# Substitutions in a minibinder against a UspA family protein

The starting design was a 92-residue helical minibinder set against a UspA family nucleotide-binding protein from Methanonatronarchaeia. All structures and binding effects described here were computed, not measured.

Target sequence: MKVLAPVRYPILEQGRRTLIKAKEIALENEAELVILYVNLFQDGDDIKKIELRREVERLIDGYPAQYIIKEGFLVEEVILDEIVRQNPDLVVLGKNQESKWKRLLKSLIKTEANRYFPNVEKYIKDRADTEIIVVD

Starting design: SEKEEEDKKVEKVYDKVAKIFEKSSPDKIDKEAVYKVLSDNSDTVKKINKEQAKEMYDDFEEILDKKGYSEDNKQVILAQFFFRLRIVKRNN

Here is the predicted structure of the unmutated complex.
């Protein structure tokens, strides 16, 4: 079993709850935990993998995890791309993140411009079935 | 130089998309025209670098703001655009 947990820096209260929930699920199921930091190009500042790991390790009580940094412009599209790459069984999202992610998926499916991007519908449908756990 | 010529091509793609956003109304973005520009210029789009893409993001966000888009609608439009940009850049 593989659990994906996206995180933004600085790690605020919702981010903390998301990470703790992801660790709890991973521990209960003896699962692989993948921590994804989304680094937005427009933010300008990069976090180093070591600093991210130290902060997250404290929050998840040292539970073994893979730490990944990915770049992009909007968190939701980076998460979608990483779901493709990791093929996780489960993704843990904050409520605001989940709402934006669902809106992006719905919008991409409904757009009549798919004739210019013939693989987009298949790409989205293949990834839309990933189980999402939402944390308040 | 080759770099300068590529940058001019990127600027032309940017200008075409910006004009479509400028001409559109909040309820009637011509999304098909935008995505046709990306598809028709895929070789150029693949070469758009991080700094150029950030300029596009900032400028398109400002155009949409000036036209009165709500934050939610703006986010959806920008997310659709940059997601399709990523698909074009992914080299098929």
């Amino acid at each position: 079993m593989k659990v994906l947990a996206p995180v933004r820096y600085p790690i605020l209260e919702q981010g903390r709850r998301t990470l703790i929930k992801a660790k709890e699920i991973a521990l209960e199921n003896e699962a692989e935990l993948v921590i994804l930091y989304v680094n937005l190009f427009q933010d300008g500042d990069d976090i180093k993998k070591i600093e991210l790991r130290r902060e997250v390790e404290r929050l998840i009580d040292g539970y073994p995890a893979q730490y990944i940094i990915k770049e992009g412009f909007l968190v939701e599209e980076v998460i979608l791309d990483e779901i493709v790459r990791q093929n996780p069984d489960l993704v843990v999202l904050g409520k605001n993140q989940e709402s934006k992610w669902k809106r992006l998926l719905k919008s991409l499916i409904k757009t009549e411009a798919n004739r210019y991007f013939p693989n987009v519908e298949k790409y989205i449908k293949d990834r839309a079935d990933t189980e999402i756990i939402v944390v308040d | 130089s080759e770099k300068e010529e590529e940058d001019k091509k990127v600027e032309k793609v940017y200008d075409k998309v910006a004009k479509i956003f400028e001409k559109s109304s909040p309820d009637k973005i011509d999304k098909e025209a935008v995505y046709k520009v990306l598809s028709d210029n895929s070789d150029t789009v693949k070469k758009i670098n991080k700094e150029q893409a950030k300029e596009m993001y900032d400028d398109f966000e400002e155009i949409l703001d000036k036209k009165g888009y709500s934050e939610d609608n703006k986010q959806v439009i920008l997310a659709q655009f940059f997601f399709r940009l990523r698909i074009v850049k992914r080299n098929n």

The binder's fourth helix made most of the contacts, lying across target L74, L80, L104 and V120 and forming salt bridges with target E77, D81 and R103. Its third helix covered target F41 and F73, and its second reached target Y116 and F117. Each candidate was built on the working design, the best so far, and compared with it.

## K50L and A79F

Binder K50 rested on target F41, and binder A79 on target L74 and L104. Predicted affinity diminished relative to the starting design. No reliable pose emerged, possibly because phenylalanine was too large for the space at 79.

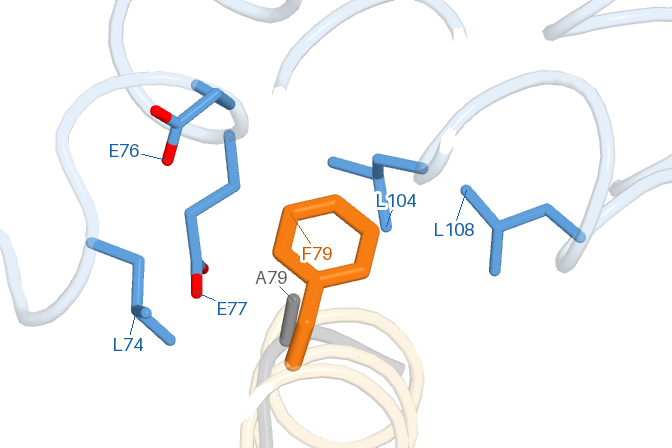
A79F overlaid on the earlier pose near target L74 and L104, with the old side chain gray, the new one orange and target residues blue. Throughout, dashed lines are the polar contacts of just the one model drawn; the discussion ignores those that don't recur across predictions.

## K31L, N73D and A79T

Binder K31 had no persistent contact, N73 grazed target R103, and A79 lay against target L74 and L104. This candidate was expected to far surpass the starting design in binding and became the working design. D73 formed a salt bridge with target R103, T79 packed against target E76, E77 and L104, and L31 stayed off the interface. Charge pairing and a snugger fit probably helped, although neither was isolated.

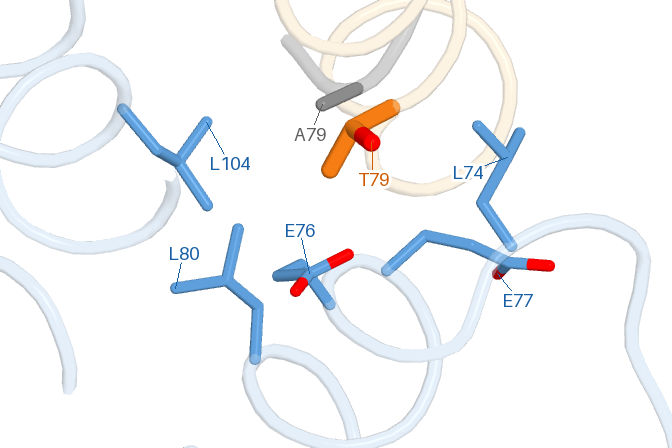
A79T beside target E76, E77 and L104.

## Y57R, T79R and R90H

Binder Y57 covered target F73 and L74, T79 met target E76, E77 and L104, and R90 paired with target D81. The substitutions greatly weakened predicted binding. The pose was uncertain, but arginine may have been too long for position 79 despite the nearby acids.

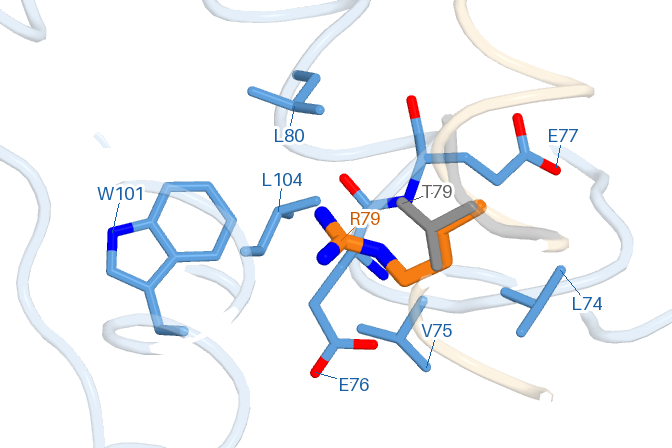
T79R overlaid on the earlier pose among target E76, E77 and L104.

## L78I and F83Y

Binder L78 touched target L74, while F83 sat among target L80, D81, V84, F117 and V120. The working design was predicted to remain much the better binder. No dependable pose was found, perhaps because tyrosine brought a hydroxyl into a mostly nonpolar site.

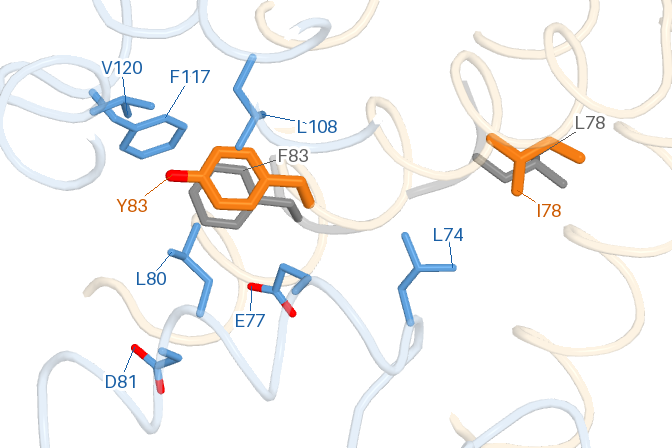
F83Y and L78I near target L74, L80 and V120.

## A53D, D72N and T79S

Binder A53 lay on target F73, D72 brushed target R103, and T79 contacted target E76, E77 and L104. Computed affinity fell sharply. The placement was unresolved, though a charge against an aromatic ring and the loss of threonine's methyl group were both plausible costs.

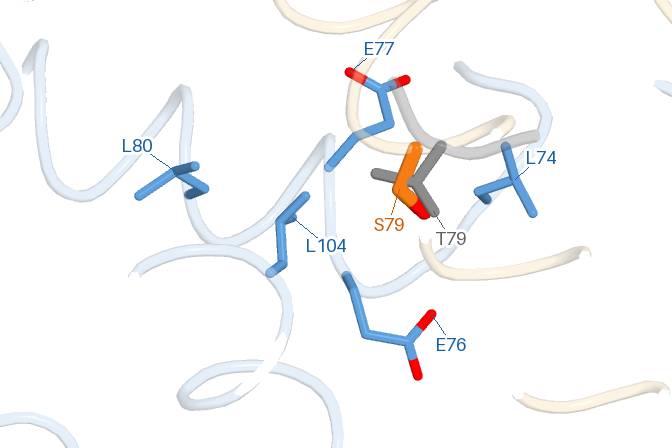
T79S near target E76, E77 and L104.

## D73W and R90D

Binder D73 paired with target R103, and R90 paired with target D81 while lying near the like-charged target R85. The candidate was expected to fall short of the working design. W73 made no lasting contact, and D90 bridged to target R85 but sat close to target D81. Reversing that charge apparently traded one repulsion for another, while the bridge at 73 went unreplaced.

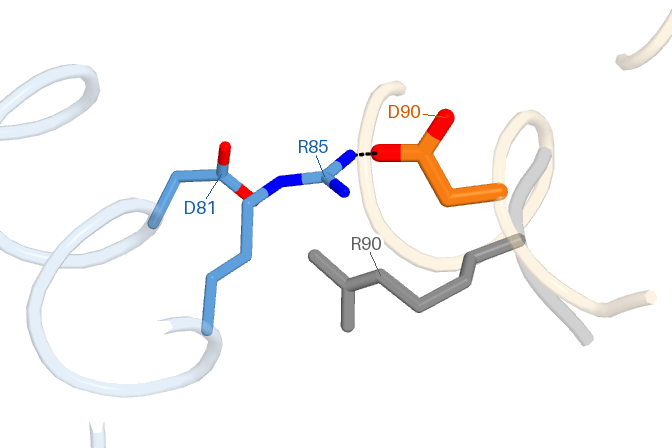
R90D beside target D81 and R85, with the old binder overlaid on the new pose.

## Y35A and L78H

Binder Y35 packed against target Y116 and F117, and L78 against target L74. The pair weakened modelled binding. Both replacements kept those partners, and A35 added target A113, but binder T79 lost target E76 and binder F83 lost target V84. Reduced nonpolar packing may have been responsible.

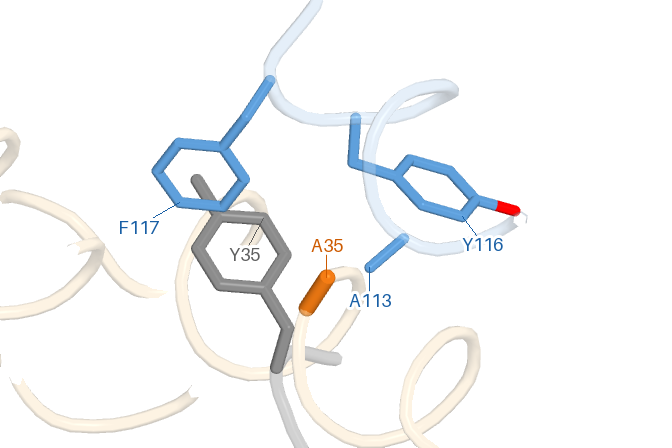
Y35A near target A113, Y116 and F117.

## K50Y, D73Y and F82M

Binder K50 touched target F41, D73 bridged to target R103, and F82 lay against target F73 and E77. The working design was predicted to bind far better. No convincing pose resulted; losing both an ion pair and the ring at 82 may have contributed.

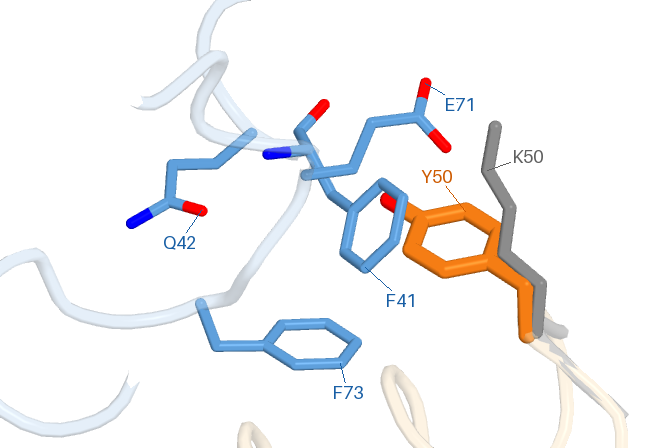
K50Y overlaid on the earlier pose near target F41, E71 and F73.

## Q80E, R84T and R86P

Binder Q80 and R84 hydrogen-bonded to target S107 and T111, respectively, while R86 engaged target E77 and the backbone of target E71. Predicted affinity dropped steeply. The complex could not be modelled with confidence, and proline probably disturbed the main binding helix besides removing a salt bridge.

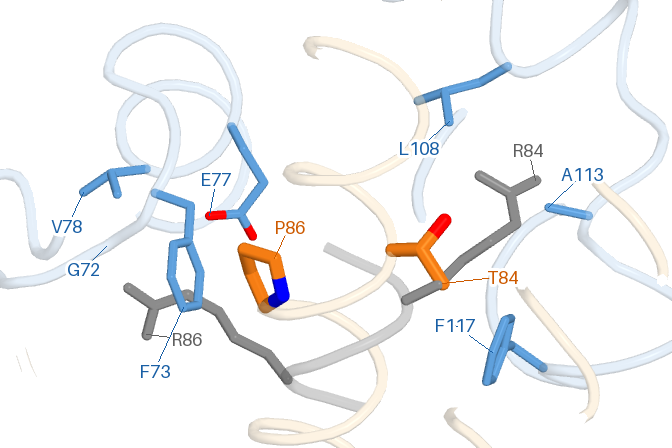
R86P and R84T near target E77, A113 and F117.

## D73N, V76I and L78A

Binder D73 paired with target R103, V76 touched target R103 and L104, and L78 touched target L74. The candidate was expected to fall far short of the working design. Its pose was uncertain, but neutralizing 73 and shortening 78 presumably cost charge pairing and packing.

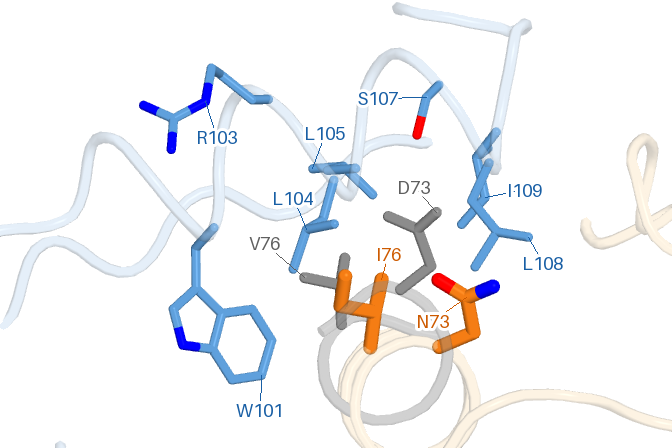
V76I and D73N near target R103, L104 and S107.

## Q80E, F82W and R86N

Binder Q80 hydrogen-bonded to target S107, F82 lay against target F73 and E77, and R86 bridged to target E77. The changes markedly weakened computed binding. No reliable pose emerged. Adding an acid while removing an arginine likely suited this acidic stretch of the target poorly.

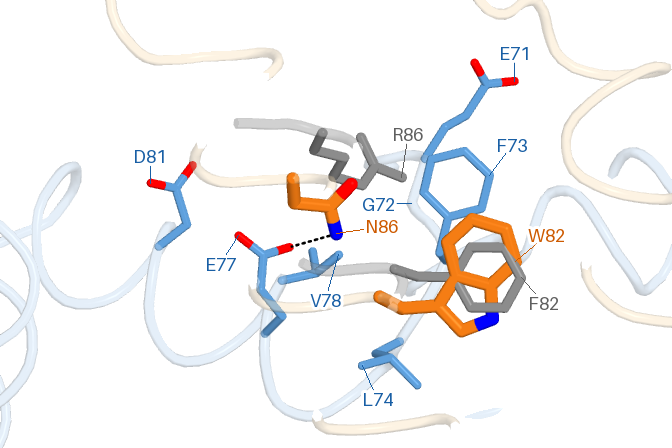
R86N and F82W near target F73, E77 and D81.

## Y35F, V76A and L78F

Binder Y35 contacted target Y116 and F117, V76 met target R103 and L104, and L78 met target L74. The working design was expected to remain far ahead. With no trustworthy pose, the contacts offered no explanation.

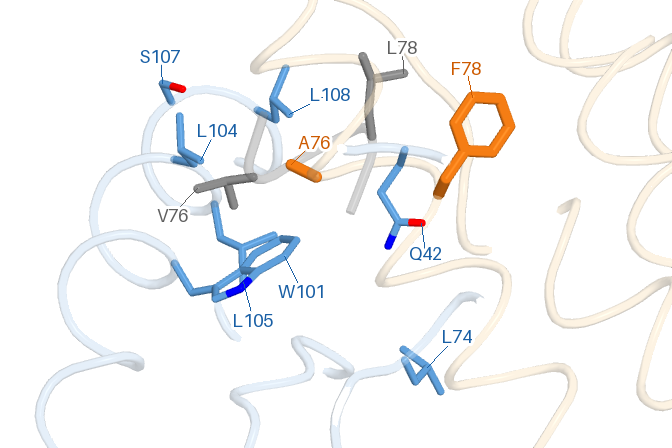
V76A and L78F near target L74, L104 and S107.

## K54V and R86W

Binder K54 lay on target F73, and R86 bonded to target E77 and the backbone of target E71. Modelled affinity diminished greatly. The pose was unresolved, but tryptophan could not have replaced arginine's charge among the target's acids.

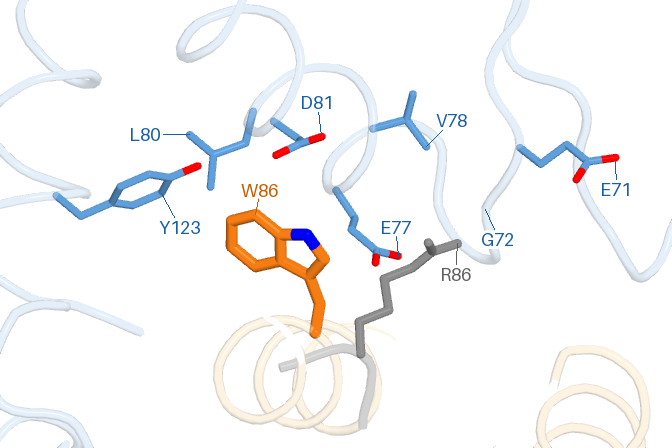
R86W near target E71, E77 and D81.

## V76Y, F82V and F83Q

Binder V76 touched target R103 and L104, F82 covered target F73, and F83 occupied the patch around target L80 and V120. The candidate was expected to bind far more weakly than the working design. It lacked a dependable pose, plausibly because two central aromatic rings were gone.

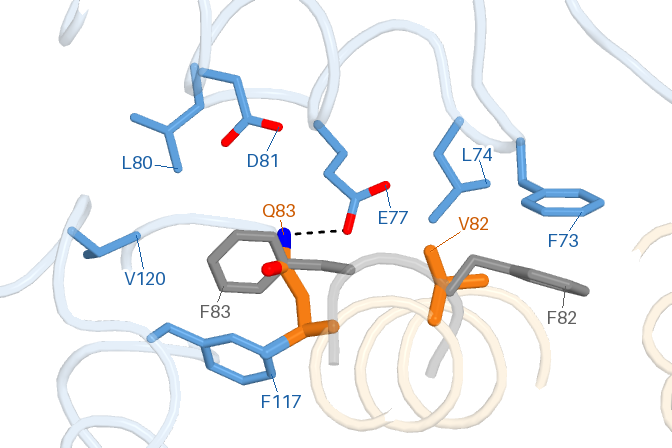
F83Q and F82V near target F73, L80 and V120.

## A53W, K54Y and Y57V

Binder A53, K54 and Y57 all touched target F73, with Y57 also reaching target L74. The substitutions severely weakened predicted binding. No placement was convincing; redistributing bulk may have spoiled the fit around the target's ring.

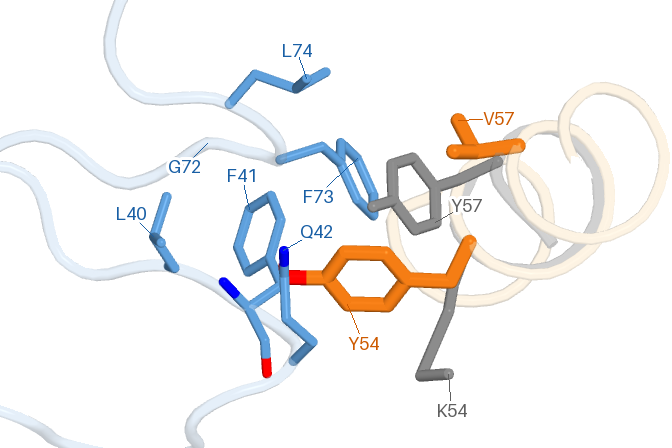
K54Y and Y57V overlaid on the earlier pose near target F41, F73 and L74.

## E32A, K50E and I87H

Binder E32, K50 and I87 contacted target E112, F41 and F117, respectively. The working design was predicted to be much the stronger binder. The pose was uncertain, though an acid near target E71 or a more polar residue at 87 could have been unfavorable.

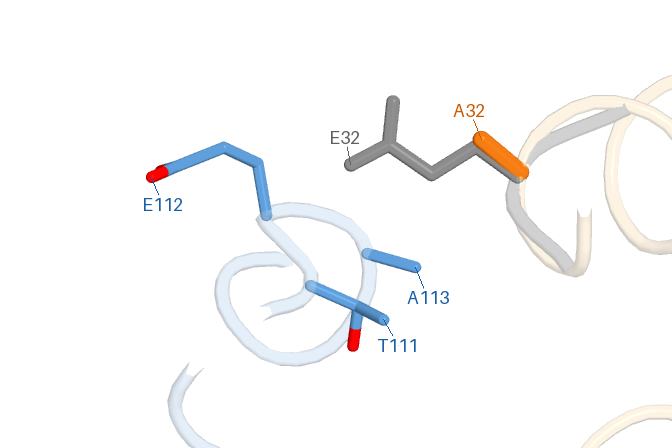
E32A overlaid on the earlier pose near target T111, E112 and A113.

## P26V and Q75H

Binder P26 sat in a loop with no persistent target contact, while Q75 touched target L74 and hydrogen-bonded to target K100. Predicted affinity improved, and this candidate became the working design. H75 packed against target L74 and K100 and hydrogen-bonded to target E76, whereas V26 stayed off the interface. The ring's combination of packing and polar bonding may have outweighed contacts lost around target Y116 and F117, though its effect was not isolated.

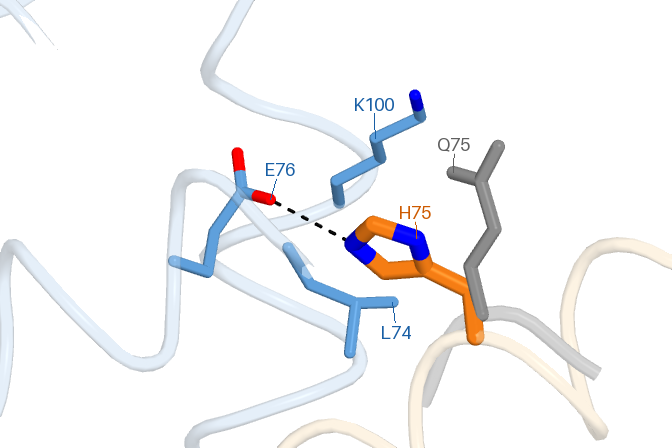
Q75H beside target L74, E76 and K100.

## S24A, E32D and V76F

Binder S24 made no lasting contact, E32 now touched target Y116, and V76 lay against target R103 and L104. The candidate was expected to surpass the working design and replaced it. A24 remained off the interface, D32 kept target Y116, and F76 extended its packing to target S107. Binder D73 regained its bridge to target R103 as binder D72 lost one. The broader nonpolar surface at 76 may have helped, although tyrosine there had fared poorly alongside other substitutions.

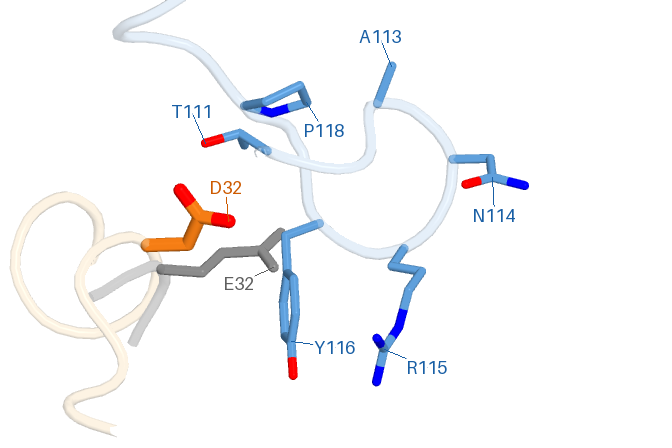
E32D near target R115 and Y116.

## The final design and the target's preferences

The best design carried S24A, P26V, K31L, E32D, N73D, Q75H, V76F and A79T. It had a confidently modelled interface and was predicted to bind far better than the starting design.

Final design: SEKEEEDKKVEKVYDKVAKIFEKASVDKIDLDAVYKVLSDNSDTVKKINKEQAKEMYDDFEEILDKKGYSEDDKHFILTQFFFRLRIVKRNN

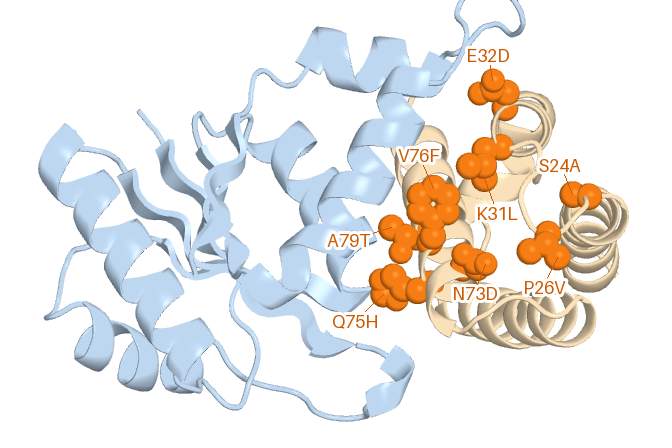
The final complex, with the target pale blue, the binder pale orange and side chains that differ from the start shown as orange spheres.

Because substitutions always came in groups, preferences at single positions remained inferences. The predictions favored a nonpolar core on the binder's fourth helix: F83 against target L80, V84, V120 and I124, I87 against target V120 and Y123, and F76 against target L104. Binder A53, K54, Y57, L78 and F82 enclosed target F73 and L74, and a compact threonine suited position 79.

Around that core, the models favored an acid at binder 73 facing target R103 and arginines at 86 and 90 facing target E77 and D81. Binder K50 paired with target E71, while H75 and Q80 supplied hydrogen bonds to target E76 and S107. The predictions argued against bulky residues at 79, polar groups at 83 or 87, an acid at 80, replacing L78 or F82, and giving up the charges at 50, 73, 86 or 90.